Our starting design is a 78-residue minibinder of three helices. It sits with its first two helices against an IPExxxVDY family protein, touching the strand-like run of loop near the target's N-terminus, a loop further along, and the C-terminal region.

The target sequence: MNKTYLKLSLDLDFVLIAITASLKDYVLCHKINTSLNFGFEKIDDHEVYFNIDEEPLAFSKYYFFVEQGEIEYYLINNRNAEGFLIPEMNKVDFFMIIHQYIDKEDLNFIIGGLNKLADIQVAAQIEPSKLRSKENLIM

The starting binder: SELQEKFQDLWRRAASGFRRSKDKSIFAGLHAILRSLSQMADDGEITEEEAEKKLNELDAALIVLEKAVEEDEARRAQ

Every structure and outcome here is computed by a prediction model, and none comes from a binding experiment. Residues belong to the binder unless I call them the target's.

We begin with phenylalanine in place of Gln39 and glutamine in place of Asp42, both on helix 2. Gln39 hydrogen-bonds to target Arg132, and Asp42 forms a salt bridge with target Lys134. The variant scores below the starting design. It cannot be placed reliably, perhaps because this basic patch needs polar and acidic partners.

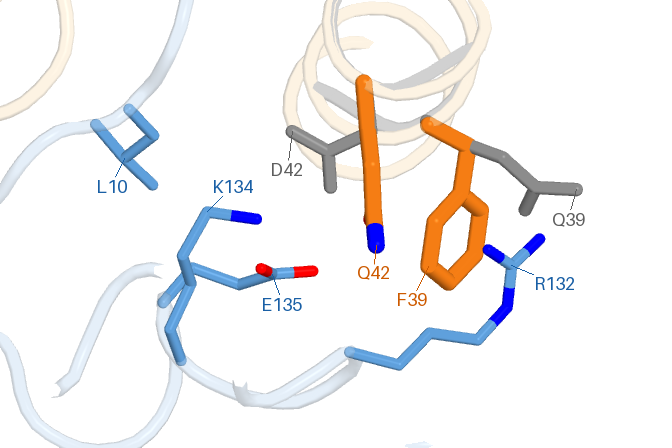
Phenylalanine and glutamine (orange) in place of Gln39 and Asp42 (gray), overlaid on the earlier pose near target Arg132 and Lys134 (blue). In every panel, a dashed line is a polar contact in that particular model; a bond that most other predictions lack is treated as absent in the text.

Back on the starting design, we try alanine in place of Ser21 and arginine in place of Glu45, two loop residues without lasting target contact. Binding is predicted to be weaker. The pose becomes uncertain, and the contacts don't explain why.

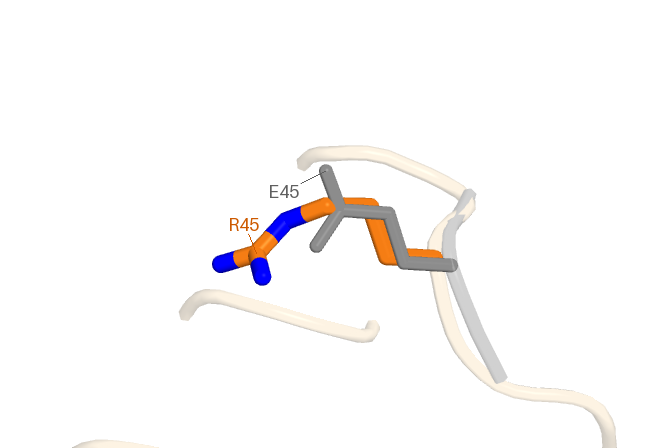
Arginine in place of Glu45, overlaid on the earlier pose.

Next come glycine in place of Ala15, which has no steady contact from helix 1, and proline in place of Gly44, a loop residue grazing target Lys7. This scores far above the start, and both substitutions carry forward. The binder shifts: Gly15 brushes target Ile138, Pro44 brushes target Tyr5, and Phe7 gains target Leu8 and Ser9. A stiffer loop may favor this seating, though either substitution could be responsible.

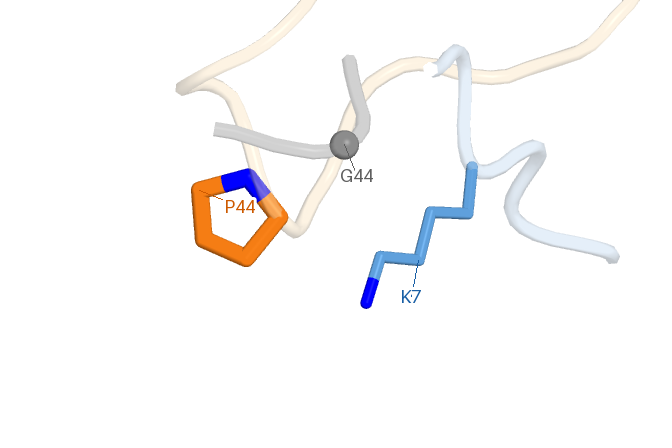
Proline in place of Gly44, with target Lys7.

Now take leucine in place of Phe7, which lies against target Leu8, Ser9 and Leu10, and glutamate in place of Asp72, off the interface on helix 3. The pair is predicted to bind more tightly, so we keep it. Leu7 holds both target leucines, while Leu34, Ala41 and Ile46 gain contacts. Possibly the smaller hydrophobic side chain lets the binder settle closer.

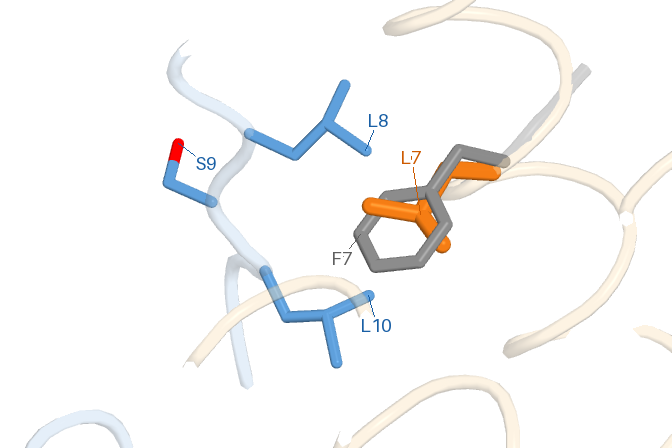
Leucine in place of Phe7, with target Leu8, Ser9 and Leu10.

On helix 1, the next step puts serine in place of Leu7, the partner of those leucines, and tryptophan in place of Phe18, which rests on target Ile138. It scores far below the best design so far. Trp18 adds target Glu47, but Ser7 loses target Leu10, suggesting that serine is too small to cover this hydrophobic patch. The bulkier ring may also cost something.

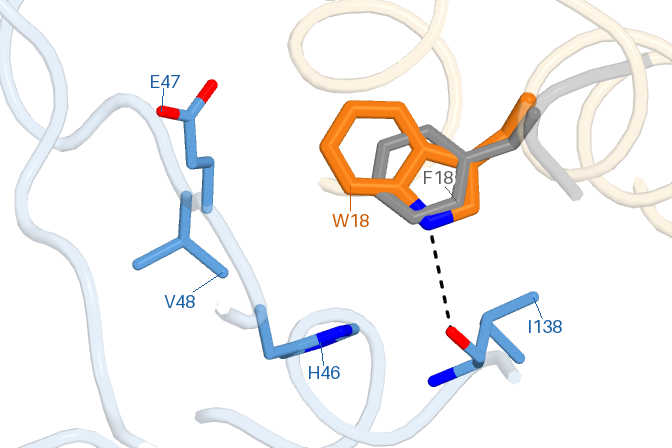
Tryptophan in place of Phe18, with target Glu47 and Ile138.

Consider isoleucine in place of Gln8, which hydrogen-bonds to the backbone of target Asp11, and glutamate in place of Ala41, which nestles against target Ser9 and Leu10. This is computed to be strongly unfavorable. Glu41 gains a salt bridge to target Lys134, yet Ile8 cannot make glutamine's bond, and Ile46 loses its backbone bond to target Leu6. A new charge pair apparently cannot repay the disturbed fit.

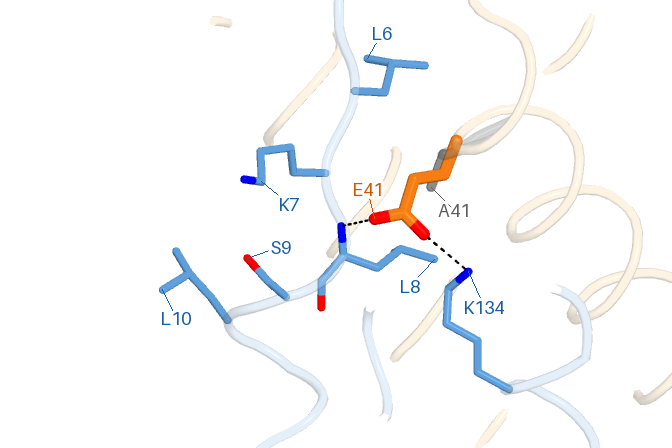
Glutamate in place of Ala41, with target Leu8, Ser9, Leu10 and Lys134.

Then we have tryptophan in place of Arg19 and phenylalanine in place of Pro44. Arg19 touches target Ile138 and bonds to the backbone of target Met139, while Pro44 skims target Tyr5. We expect a much weaker binder. No dependable pose emerges, which could reflect a lost grip on the target's C-terminus, a looser loop, or both.

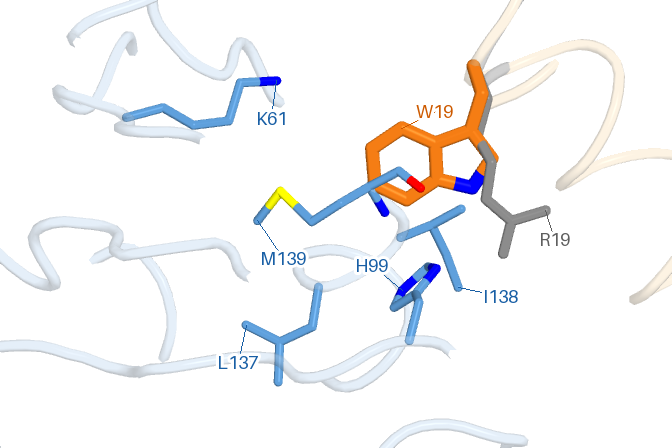
Tryptophan in place of Arg19, overlaid on the earlier pose near target Ile138 and Met139.

On helix 2, we try glycine in place of His31 and isoleucine in place of Arg35. Both originals hydrogen-bond to the backbone of target Tyr49; His31 also bonds to target Asn136, and Arg35 pairs with target Glu135. Predicted binding is far weaker. Gly31 leaves the interface and Ile35 merely leans on target Glu135, so the missing polar network is the likely cause.

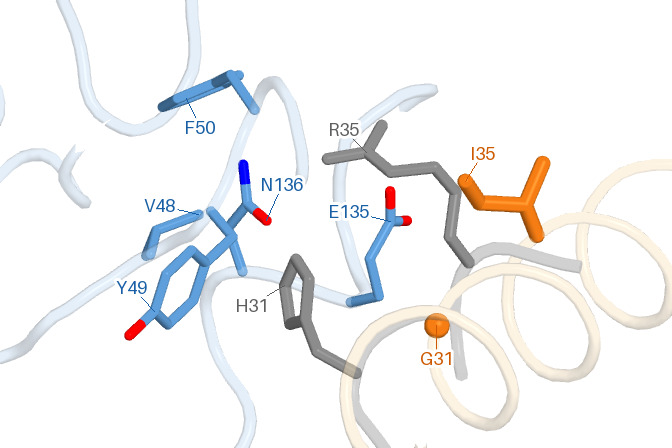
Glycine and isoleucine in place of His31 and Arg35, with target Tyr49, Glu135 and Asn136.

What about glutamine in place of Leu7, against the target leucines, with leucine in place of His31, that bridge between target Tyr49 and Asn136? The result scores far below the best design so far. Gln7 still reaches both leucines, and Leu31 touches target Tyr49 without either hydrogen bond. Each side chain probably mismatches its surroundings, one too polar and the other too greasy.

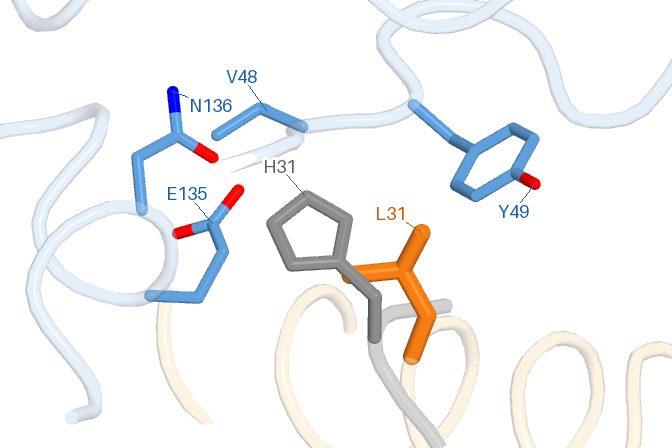
Leucine in place of His31, with target Tyr49 and Asn136.

Another step has leucine in place of Arg35, the partner of target Tyr49, Phe50 and Glu135, and leucine in place of Ala51, which grazes target Leu6 and Leu8 from helix 3. The change is computed to be highly unfavorable. With no trustworthy pose, we can only suspect the loss of arginine's bonds or crowding at position 51.

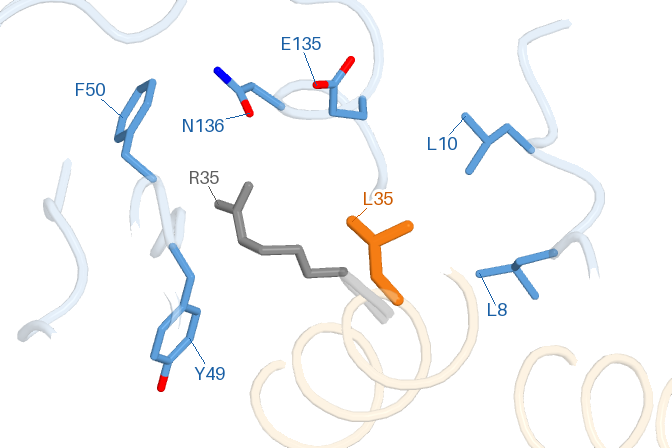
Leucine in place of Arg35, with target Tyr49, Phe50 and Glu135.

Next we put glutamine in place of Arg19, beside target Ile138 and Met139, and arginine in place of Ser38, which hydrogen-bonds to target Arg132, Lys134 and Glu135. This is expected to be a far weaker binder. Gln19 lets go of target Ile138, and Arg38 gains a salt bridge to target Glu135 but loses the bond to target Lys134. Arginine may sit poorly among basic neighbors.

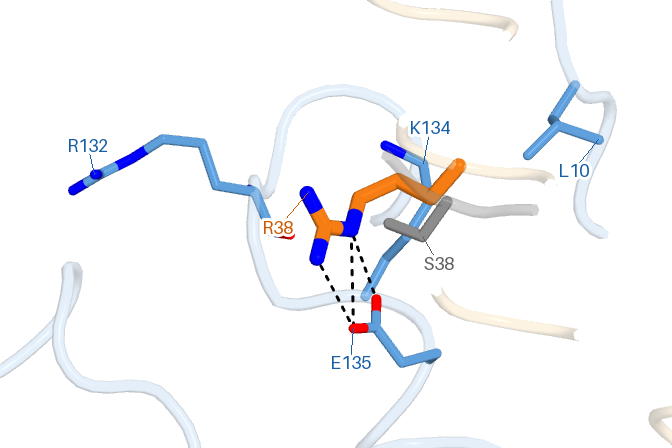
Arginine in place of Ser38, with target Arg132, Lys134 and Glu135.

Now come asparagine in place of Leu3, touching target Leu6 from helix 1, and arginine in place of Phe27, touching target Glu47 and Tyr49 from helix 2. Tighter binding is predicted, and this becomes the best design so far. Asn3 retains target Leu6, Arg27 retains target Tyr49, and Phe18 now reaches that tyrosine too. Positive charge may suit the nearby acidic residues, although Arg27 shows no salt bridge.

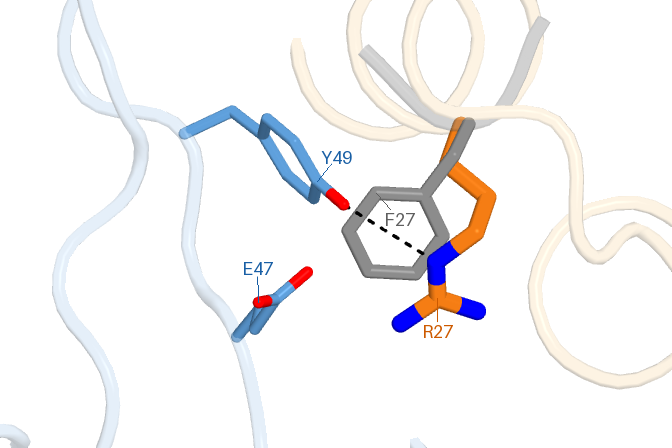
Arginine in place of Phe27, with target Glu47 and Tyr49.

From there, we try valine in place of Asn3, against target Leu6, and isoleucine in place of Gln4, bonded to the backbone of target Ser9. The variant scores about level, and we don't adopt it. Val3 keeps the contact, while Ile4 only skims the target. That hydrogen bond seems dispensable, unless other contacts compensate.

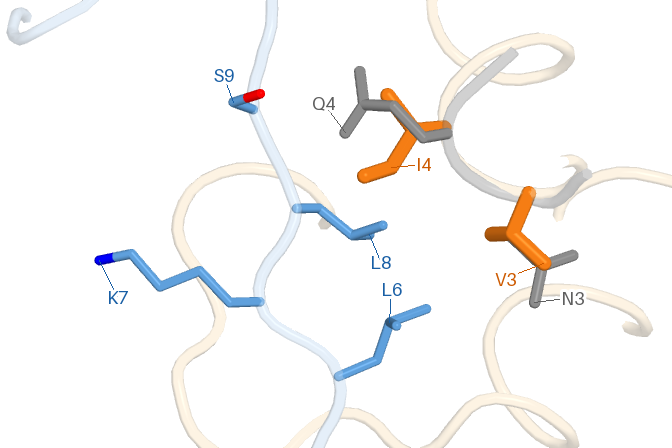
Valine and isoleucine in place of Asn3 and Gln4, with target Leu6 through Ser9.

Take phenylalanine in place of Trp11 and leucine in place of Ile46. Trp11 spans target Leu10, Leu12, Lys134, Glu135 and Ile138, while the loop residue Ile46 pairs backbone to backbone with target Leu6. Together they are computed to be unfavorable. Of those partners, Phe11 keeps only target Ile138, and Leu46 bonds to target Thr4 instead. The target's N-terminal stretch appears to slide out of register.

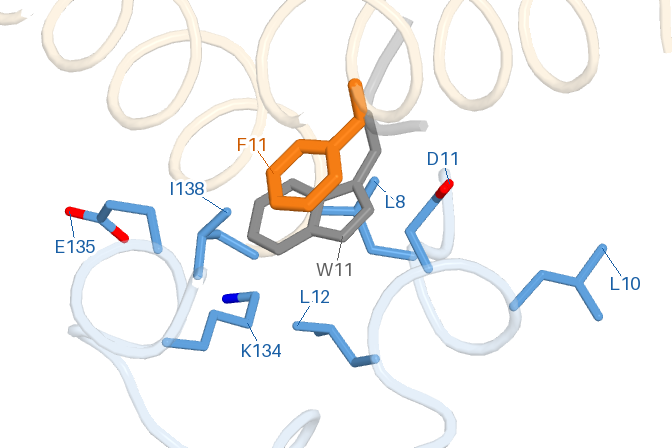
Phenylalanine in place of Trp11, with target Leu10, Leu12 and Ile138.

Within that binder loop, we try asparagine in place of Asp43, which brushes target Leu6, and proline in place of Ile46, which bonds to it. The design is predicted to bind more weakly. Asn43 has no lasting contact, and Pro46 just grazes the target's first residues. Proline lacks a backbone amide hydrogen, which may explain the lost pairing.

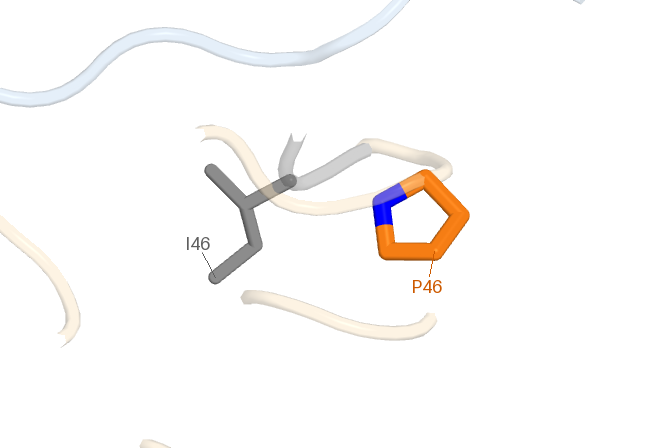
Proline in place of Ile46, with the earlier binder overlaid on the new pose.

Then come leucine in place of Phe18, which contacts target Tyr49 and Ile138, and glutamate in place of Asp42, the partner of target Lys134. These score far below the best design so far. Leu18 loses the tyrosine, as does the hydrogen bond from His31, and Glu42 switches to target Arg132. Side-chain size seems to matter even when charge or hydrophobicity is preserved.

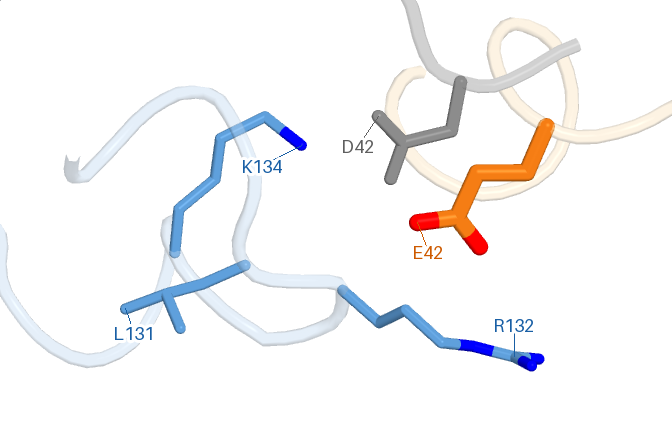
Glutamate in place of Asp42, with target Arg132 and Lys134.

On helix 2, we put arginine in place of Lys24, which pairs with target Glu55, and arginine in place of Ser38, bonded to target Arg132, Lys134 and Glu135. A weaker binder is expected. Arg24 turns to target Glu47, and Arg38 again lacks the bond to target Lys134. Both variants with Arg38 lose ground, casting suspicion on it, though it is never tested alone.

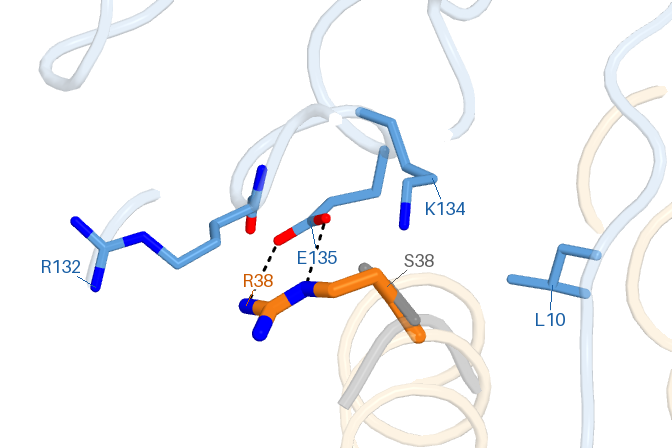
Arginine in place of Ser38, with target Leu10, Arg132, Lys134 and Glu135.

The best design overall scores far above the start and has a confidently predicted interface. Its new residues are Asn3, Leu7, Gly15, Arg27, Pro44 and Glu72.

Its sequence: SENQEKLQDLWRRAGSGFRRSKDKSIRAGLHAILRSLSQMADDPEITEEEAEKKLNELDAALIVLEKAVEEEEARRAQ

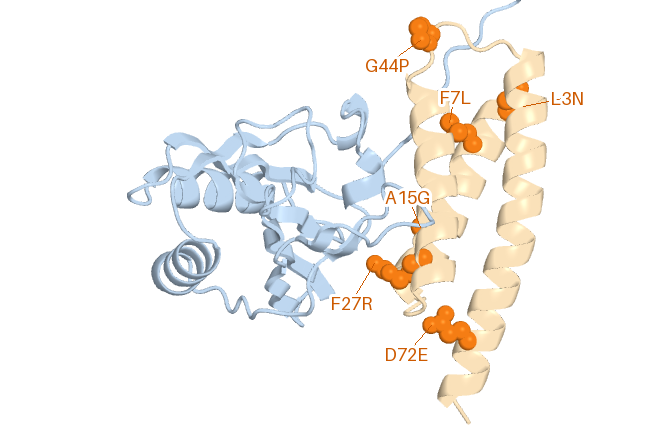
The final complex, with the target pale blue, the binder pale orange and the substituted side chains as orange spheres.

So what does this target want? Substitutions come in pairs here, so each preference is an inference. On helix 1, the predictions favor leucine at 7 against the target's leucines, tryptophan at 11 spanning its two terminal regions, and phenylalanine at 18, with Gln8 and Arg19 bonding to target backbone. On helix 2, they favor His31 and Arg35 at the backbone of target Tyr49, arginine at 27, a small residue at 41, and short, polar Ser38 and Asp42 at target Lys134. They also favor Gly15 together with Pro44, and Ile46 paired with target Leu6. Positions 3 and 4 look tolerant. What the predictions disfavor is a polar residue at 7, loss of hydrogen bonding at 31 or 35, longer charged side chains at 38, 41 or 42, and proline at 46.